User: The target is a DUF2971 domain-containing protein from Pseudarcicella hirudinis.

Target sequence: MNFFGTKEMFSYIQQINMNRNSTDKPFVYHGSSRQGLSVILPNTSTHFRNWVYASREKVVASAFLNTWGGDFGCSIGRDYYSGIIYICERQPGAFEKRYAGKEASLYKLPGTSFEQDDSCWIEELISKESVIPFQEEKIDDVASYLENFQREGKLIIKRFPEKISLIPSDDSDLLRKALKWSSELGEEFLQSLAVINPPVFEKVLSHL

Starting antibody Fv, each chain numbered sequentially: VH: QVQLVQSGAEVKKPGSSVKVSCKASGGSFSMYLFSWVRQAPGQGLEWMGSILLILGALNYAQKFQGRVTITADESTSTAYMELSSLRSEDTAVYYCARSRSLRDVHWGQGTLVTVSS VL: DIQMTQSPSSVSASVGDRVTITCRASQGIIKFLNWYQQKPGKAPKLLIYAADKLQSGVPSRFSGSGSGTDFTLTISSLQPEDFATYYCQQRYRGFTFGQGTKVEIK

A model of the two together, with the target as the first chain:
Amino acid sequence: MNFFGTKEMFSYIQQINMNRNSTDKPFVYHGSSRQGLSVILPNTSTHFRNWVYASREKVVASAFLNTWGGDFGCSIGRDYYSGIIYICERQPGAFEKRYAGKEASLYKLPGTSFEQDDSCWIEELISKESVIPFQEEKIDDVASYLENFQREGKLIIKRFPEKISLIPSDDSDLLRKALKWSSELGEEFLQSLAVINPPVFEKVLSHL
Amino acid sequence: QVQLVQSGAEVKKPGSSVKVSCKASGGSFSMYLFSWVRQAPGQGLEWMGSILLILGALNYAQKFQGRVTITADESTSTAYMELSSLRSEDTAVYYCARSRSLRDVHWGQGTLVTVSS
Amino acid sequence: DIQMTQSPSSVSASVGDRVTITCRASQGIIKFLNWYQQKPGKAPKLLIYAADKLQSGVPSRFSGSGSGTDFTLTISSLQPEDFATYYCQQRYRGFTFGQGTKVEIK
């Protein structure tokens, strides 16, 4: 996930930093592909850390109701010019593959054990401990749920080959991530990359 | 130390389904690739499919597409393979394997599935 | 799926013989190829990874070579414990195996 400096991005970061020390956050949102959870356990994410992940914003958590393909399928970020969260397909049909017909649940969690970690996306909060949810919203079709946020102006969905201007047109961001993941997960990760994003898989092979 | 413990032997009738489990210990379950490989009596090794849970990436061998379902549950560190519409030629030992690199490949003990009327 | 064609299907050999097994991929797989040894009733044992690298604990009489589509496993001087079935496996896209080569005592 790449932030590129603009006046709007710098102002947004300053506002987030001013709020970092607040202890009065009443609740946070956690999106999961699993319904009916009575306890939210720490799980390994694409950050390779075993934490409970949450967000202050419902739309942000909703983008992670399913995580198929990670950034190699659909890249998620904030458009700092509009202030709106985006989901951008990185391959044809990736949005449908990740979200269409998928059941999921959005949980409300007490915010008390959550903190920001510098290794994570600025929109993410983490808890090192399990958290008991106090509310669950069941979702029958994640794609439809997200498309409703777009109709409300709360989410931008870009279909391949369209991109937000912050995303490199040459997929250099994905190549860098894939090389890092190959190092950290081992080369067997490349099997999955070949299925999710064949062009990036071919680029990784040319750098090996 | 890595240990892959598979569910016990099963006897099934033609037309039914079987679900074999593979419980893993050692390491971060969702960050490893899990594969299913079978071997019919007197026959060679046959790859069925693989899953990498952290990306939800599934890859099925063409021969088994439509009959095999591979899943995994991080909370129990268990991978599953379900084969439907069983036939007598599906009688085999079914192995799970966990891998990270070309050299880091570990095998379960195998599960005998017998399909007979 | 990438097809792996292994030959011969079987070899009758004596202790001390040199045994060569070949494996051909239906498309280029670089060096994403492993060799396994399997004895009856056991899971396969990794011998050679990445076409030519010897796994820890495997005797040096085993060696591998090749890149692209053509690969070879060599046992330089066959020992009694080497009578087994040997498989190549590509790990480039999917994990398909060759059909196996049974090495039997003459």

Advisor: All structures and binding effects here come from computation rather than measurement.

User: What happens with heavy-chain R to L at position 100 and light-chain R to Y at position 91?

Advisor: Predicted binding is reduced. Heavy-chain L100 still touches target L185 but loses arginine's hydrogen bonds to the backbone there. Light-chain Y91 gives up the salt bridge to target E188. This acidic patch probably suits positive side chains.

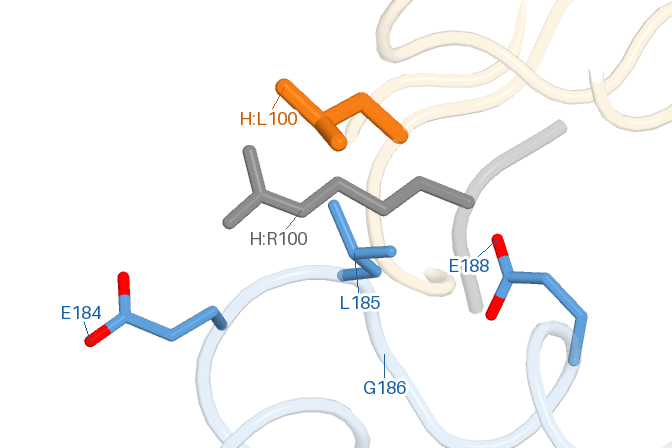
Heavy-chain R to L at position 100 beside target E184, L185 and E188, with the old side chain gray, the new orange and target residues blue. These views use one predicted model apiece and draw its polar contacts as dashes; the description keeps to bonds found in a majority of the models.

User: What about heavy-chain I to T at position 54 and G to E at 56, with light-chain R to L at 93?

Advisor: This is a large predicted loss. Originally, heavy-chain I54 rests against target S45, T46 and F48, G56 grazes target W68, and light-chain R93 pairs with target E202. The variant cannot be placed reliably, leaving the cause uncertain.

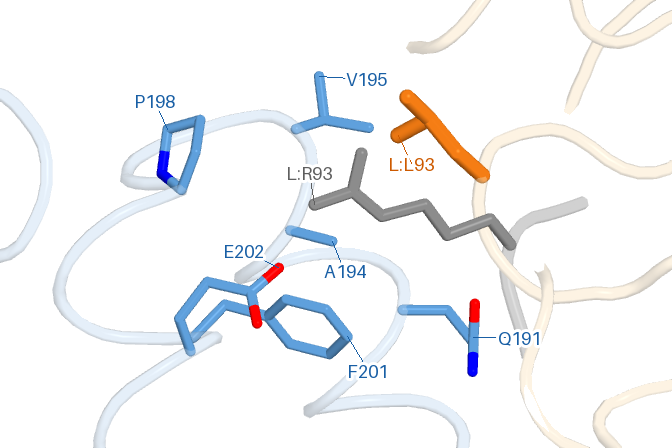
Light-chain R to L at position 93, near target F201 and E202.

User: And heavy-chain I to H at position 54 and L to I at 55, with light-chain F to Y at 32?

Advisor: The modelled interaction gets much weaker, again without a dependable pose. Heavy-chain I54 and L55 originally meet a hydrophobic surface including target F48, W181 and F189, while light-chain F32 touches target L205. Altered polarity or branching may fit poorly.

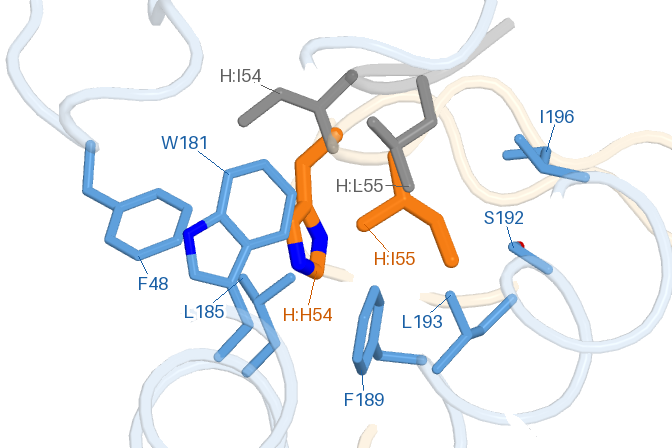
Heavy-chain I to H at position 54 and L to I at 55, overlaid on the earlier pose near target F48, W181 and F189.

User: Suppose the heavy chain takes L to F at position 52, L to A at 55 and L to T at 102?

Advisor: That is expected to reduce affinity. F52 gains contact with target L185 and T102 hydrogen-bonds to target E187, but A55 loses leucine's packing against target W181, F189 and I196. Alanine may be too small there.

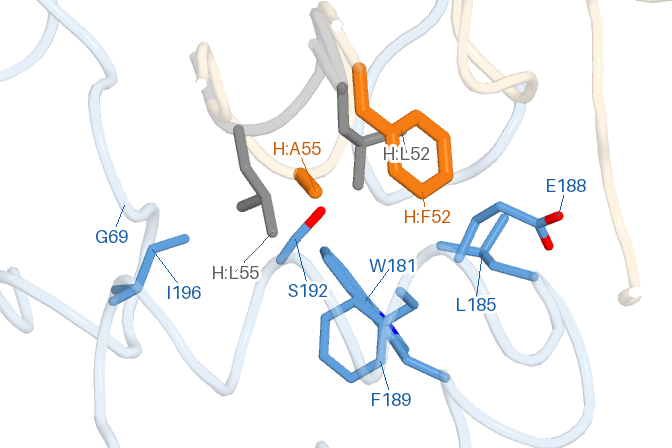
Heavy-chain L to F at position 52 and L to A at 55, near target W181, F189 and I196.

User: How about heavy-chain M to L at position 31, L to T at 58 and S to R at 101?

Advisor: The variant is inferior by the score. Contacts at 31 and 58 hardly change. R101 reaches the backbone of target S183 and E184, but neighbouring R100 loses its backbone bonds to target E187 and E188, possibly the costlier change.

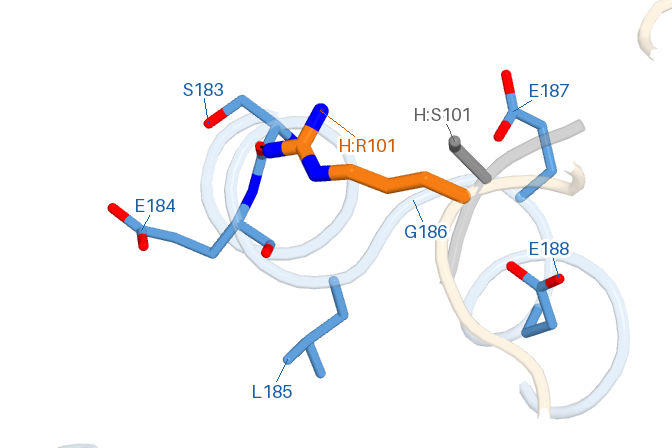
Heavy-chain S to R at position 101, near target S183 and E184.

User: What follows from heavy-chain L to P at position 52 and I to T at 54?

Advisor: Predicted binding drops. P52 loses leucine's contact with target F189, and T54 leaves target S45, T46 and F48 to hydrogen-bond with E188. The polar bonds apparently do not replace the lost packing.

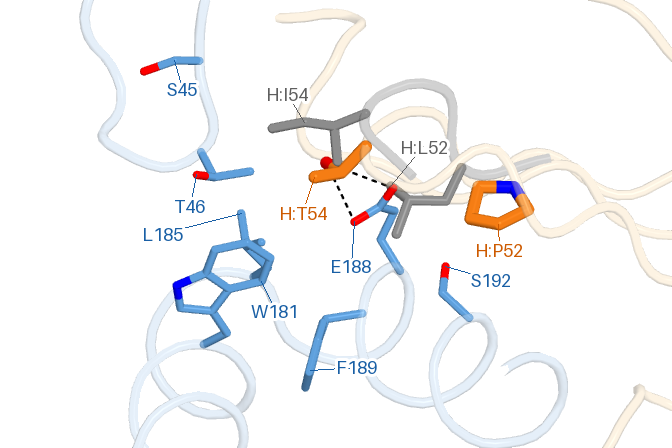
Heavy-chain L to P at position 52 and I to T at 54, near target T46, E188 and F189.

User: Consider heavy-chain S to D at position 99, with light-chain R to F at 93 and F to L at 95.

Advisor: The predicted loss is large, and the pose is unreliable. Heavy-chain S99 originally hydrogen-bonds to target E188, which aspartate could repel. The light-chain mutations also disturb residues touching target E202 and Q191, so blame is uncertain.

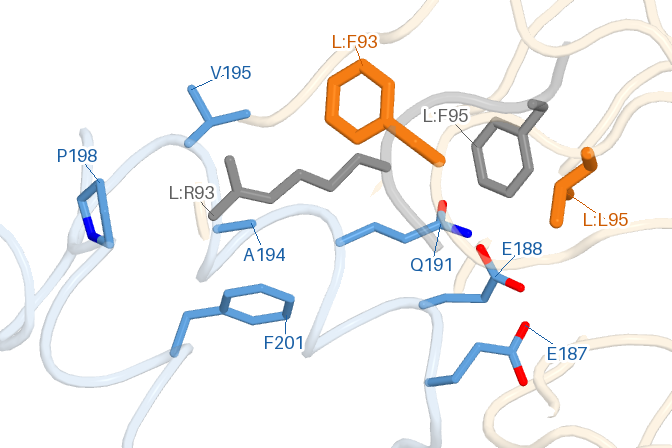
Light-chain R to F at position 93 and F to L at 95, near target Q191 and F201.

User: What about heavy-chain S to T at position 28 and A to V at 57, with light-chain Y to L at 92?

Advisor: This is a predicted gain, and all three mutations enter the running best. Heavy-chain T28 newly touches target T44, and V57 adds target W68 and V195 to alanine's contacts with S192 and I196. Light-chain L92 keeps tyrosine's contacts with target F201 and L205. Fuller packing may explain the gain, though no mutation is isolated.

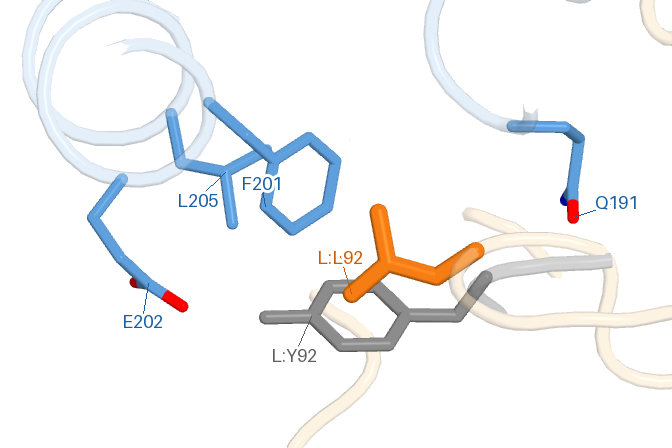
Light-chain Y to L at position 92, near target F201 and L205.

User: From there, what do light-chain F to S at position 32 and F to A at 95 do?

Advisor: Predicted binding is essentially unchanged. S32 loses the ring's contacts with target E187, L190 and L208, and A95 only brushes target Q191. Neither ring appears essential.

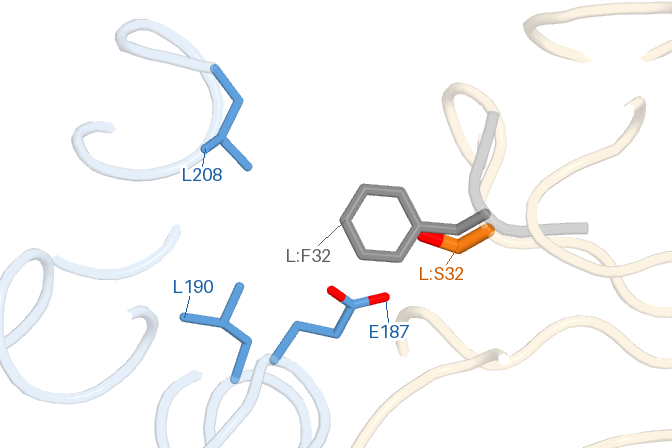
Light-chain F to S at position 32, near target E187, L190 and L208.

User: And heavy-chain L to H at position 52, R to S at 100 and S to H at 101?

Advisor: The modelled interaction weakens sharply. H52 hydrogen-bonds to target S192 and H101 meets target L185, but S100 loses arginine's hydrogen bonds along target E184 to E188. That network again looks important.

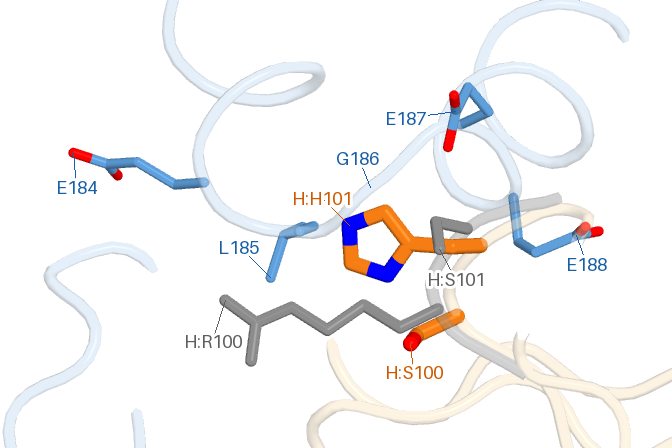
Heavy-chain R to S at position 100 and S to H at 101, near target E184, L185 and E188.

User: What about heavy-chain L to F at position 52 with light-chain F to E at 95?

Advisor: Predicted affinity stays about level, so neither is kept. Heavy-chain F52 adds contact with target F189. Light-chain E95 hydrogen-bonds to target Q191, while light-chain L92 and G94 lose their backbone bonds to it. These changes may cancel.

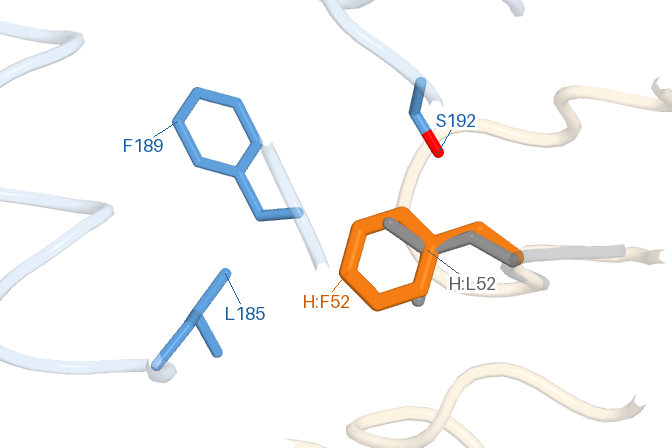
Heavy-chain L to F at position 52, near target F189 and S192.

User: Suppose the light chain takes I to V at position 30, R to M at 93 and F to L at 95?

Advisor: Predicted binding barely moves. V30 lets go of target L205, and L95 only grazes target E188 and Q191. M93 still meets target F201 without the salt bridge to E202, suggesting that bridge is dispensable.

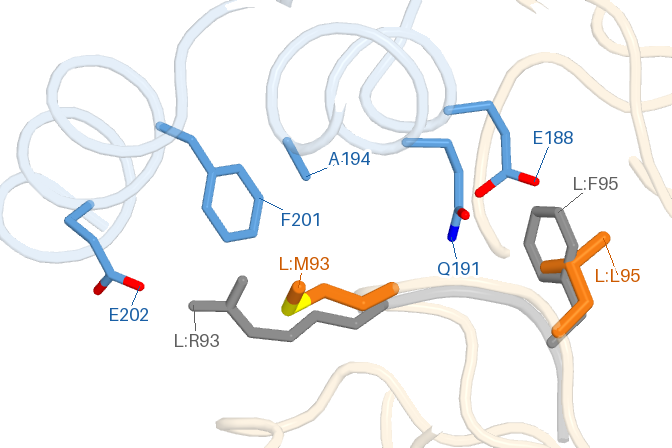
Light-chain R to M at position 93 and F to L at 95, near target Q191, F201 and E202.

User: How about heavy-chain G to N at position 56 with light-chain F to E at 95?

Advisor: Predicted binding is improved, and both mutations join the running best. Where glycine made little contact, heavy-chain N56 hydrogen-bonds to target N66 and lies against W68. Light-chain E95 again bonds to target Q191. Its earlier pairing was neutral, which hints at N56 without isolating it.

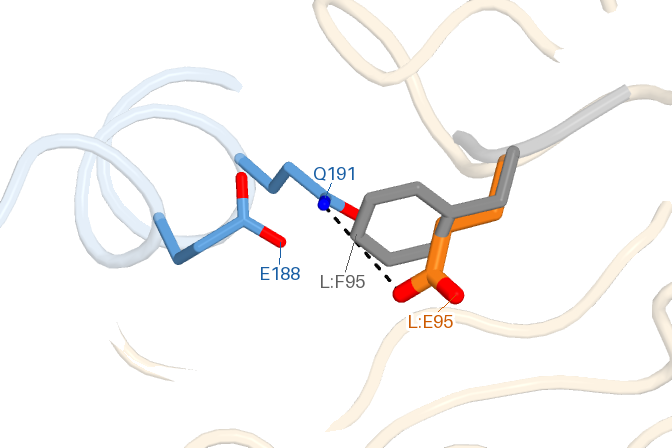
Light-chain F to E at position 95, near target E188 and Q191.

User: What follows from heavy-chain S to T at position 99 and light-chain L to P at 92?

Advisor: This is expected to reduce affinity greatly. Heavy-chain T99 loses serine's hydrogen bond to target E188, and light-chain P92 keeps target F201 but loses L205. Proline may also distort its loop.

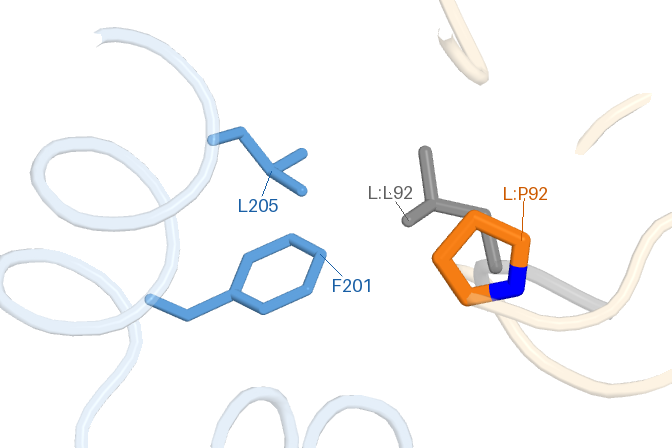
Light-chain L to P at position 92, near target F201 and L205.

User: And heavy-chain L to H at position 33, with light-chain R to N at 91 and R to W at 93?

Advisor: The modelled interaction gets weaker. Heavy-chain H33 adds a hydrogen bond to target Q191, and light-chain N91 one to E187, but the salt bridges to target E188 and E202 vanish. Since methionine was tolerated at 93, losing light-chain R91 may matter more.

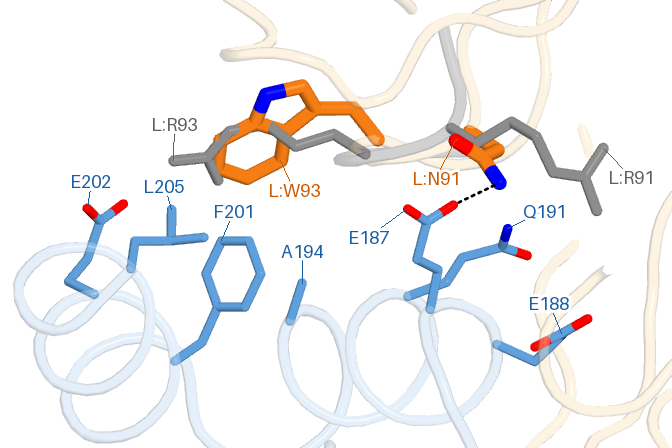
Light-chain R to N at position 91 and R to W at 93, near target E187, E188 and E202.

User: Consider heavy-chain R to V at position 100 and L to R at 102, with light-chain E to S at 95.

Advisor: The result is a predicted loss. Heavy-chain R102 gains a salt bridge to target E187, but V100 loses arginine's backbone network, and light-chain S95 releases target Q191. A nearby positive charge seems no substitute for heavy-chain R100.

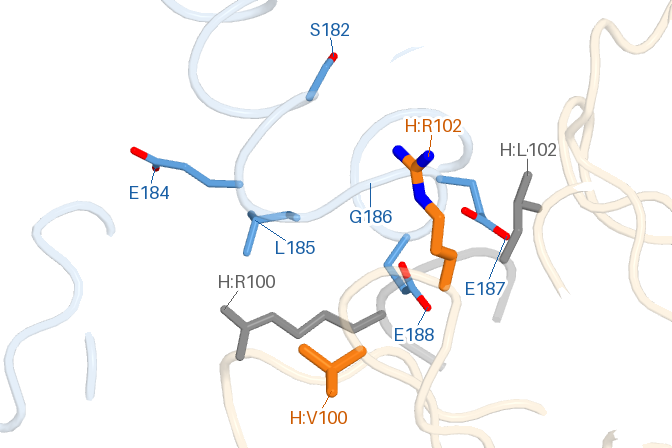
Heavy-chain R to V at position 100 and L to R at 102, near target E184, E187 and E188.

User: What about heavy-chain L to I at position 52 and V to M at 57?

Advisor: Predicted binding is much reduced. I52 loses target F189 and scarcely reaches S192, while M57 keeps valine's partners. Light-chain E95 also ends up near target E188, a possible repulsion. These modest shifts do not fully explain so large a loss.

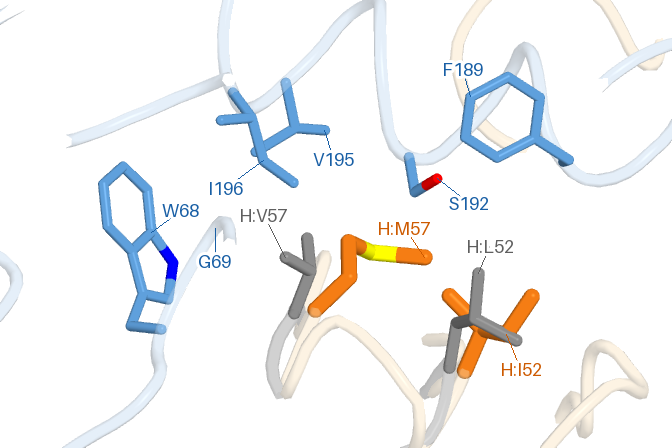
Heavy-chain L to I at position 52 and V to M at 57, near target F189, S192 and I196.

User: Which design is best overall, and what does this target want?

Advisor: The best by prediction carries heavy-chain T28, N56 and V57 with light-chain L92 and E95: VH: QVQLVQSGAEVKKPGSSVKVSCKASGGTFSMYLFSWVRQAPGQGLEWMGSILLILNVLNYAQKFQGRVTITADESTSTAYMELSSLRSEDTAVYYCARSRSLRDVHWGQGTLVTVSS VL: DIQMTQSPSSVSASVGDRVTITCRASQGIIKFLNWYQQKPGKAPKLLIYAADKLQSGVPSRFSGSGSGTDFTLTISSLQPEDFATYYCQQRLRGETFGQGTKVEIK

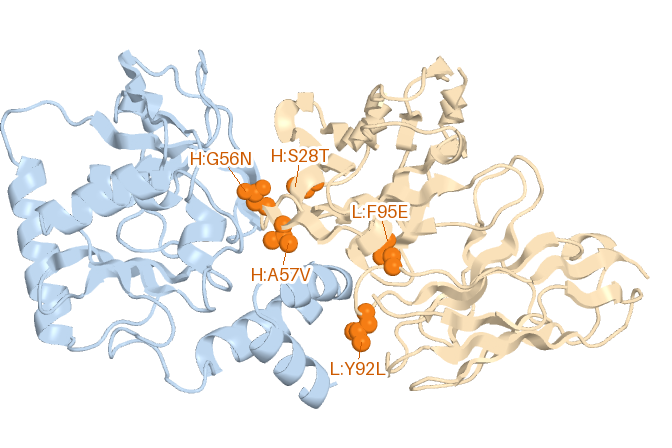
The final complex, with the target pale blue, the binder pale orange and side chains differing from the start as orange spheres.

The predictions favor hydrophobic side chains at heavy-chain 52, 54, 55 and 57, covering target F48, W181, F189 and I196, with asparagine at 56 reaching target N66. Along target E184 to E188, they favor heavy-chain R100, a small hydrogen-bond donor at heavy-chain 99, and light-chain R91. Leucine or tyrosine at light-chain 92 covers target F201 and L205, while light-chain 30, 32, 93 and 95 appear more tolerant.

The predictions argue against replacing heavy-chain R100 or light-chain R91, shrinking heavy-chain L55, making heavy-chain 54 polar, or putting proline at heavy-chain 52 or light-chain 92. Every variant combines mutations, so these preferences remain inferences.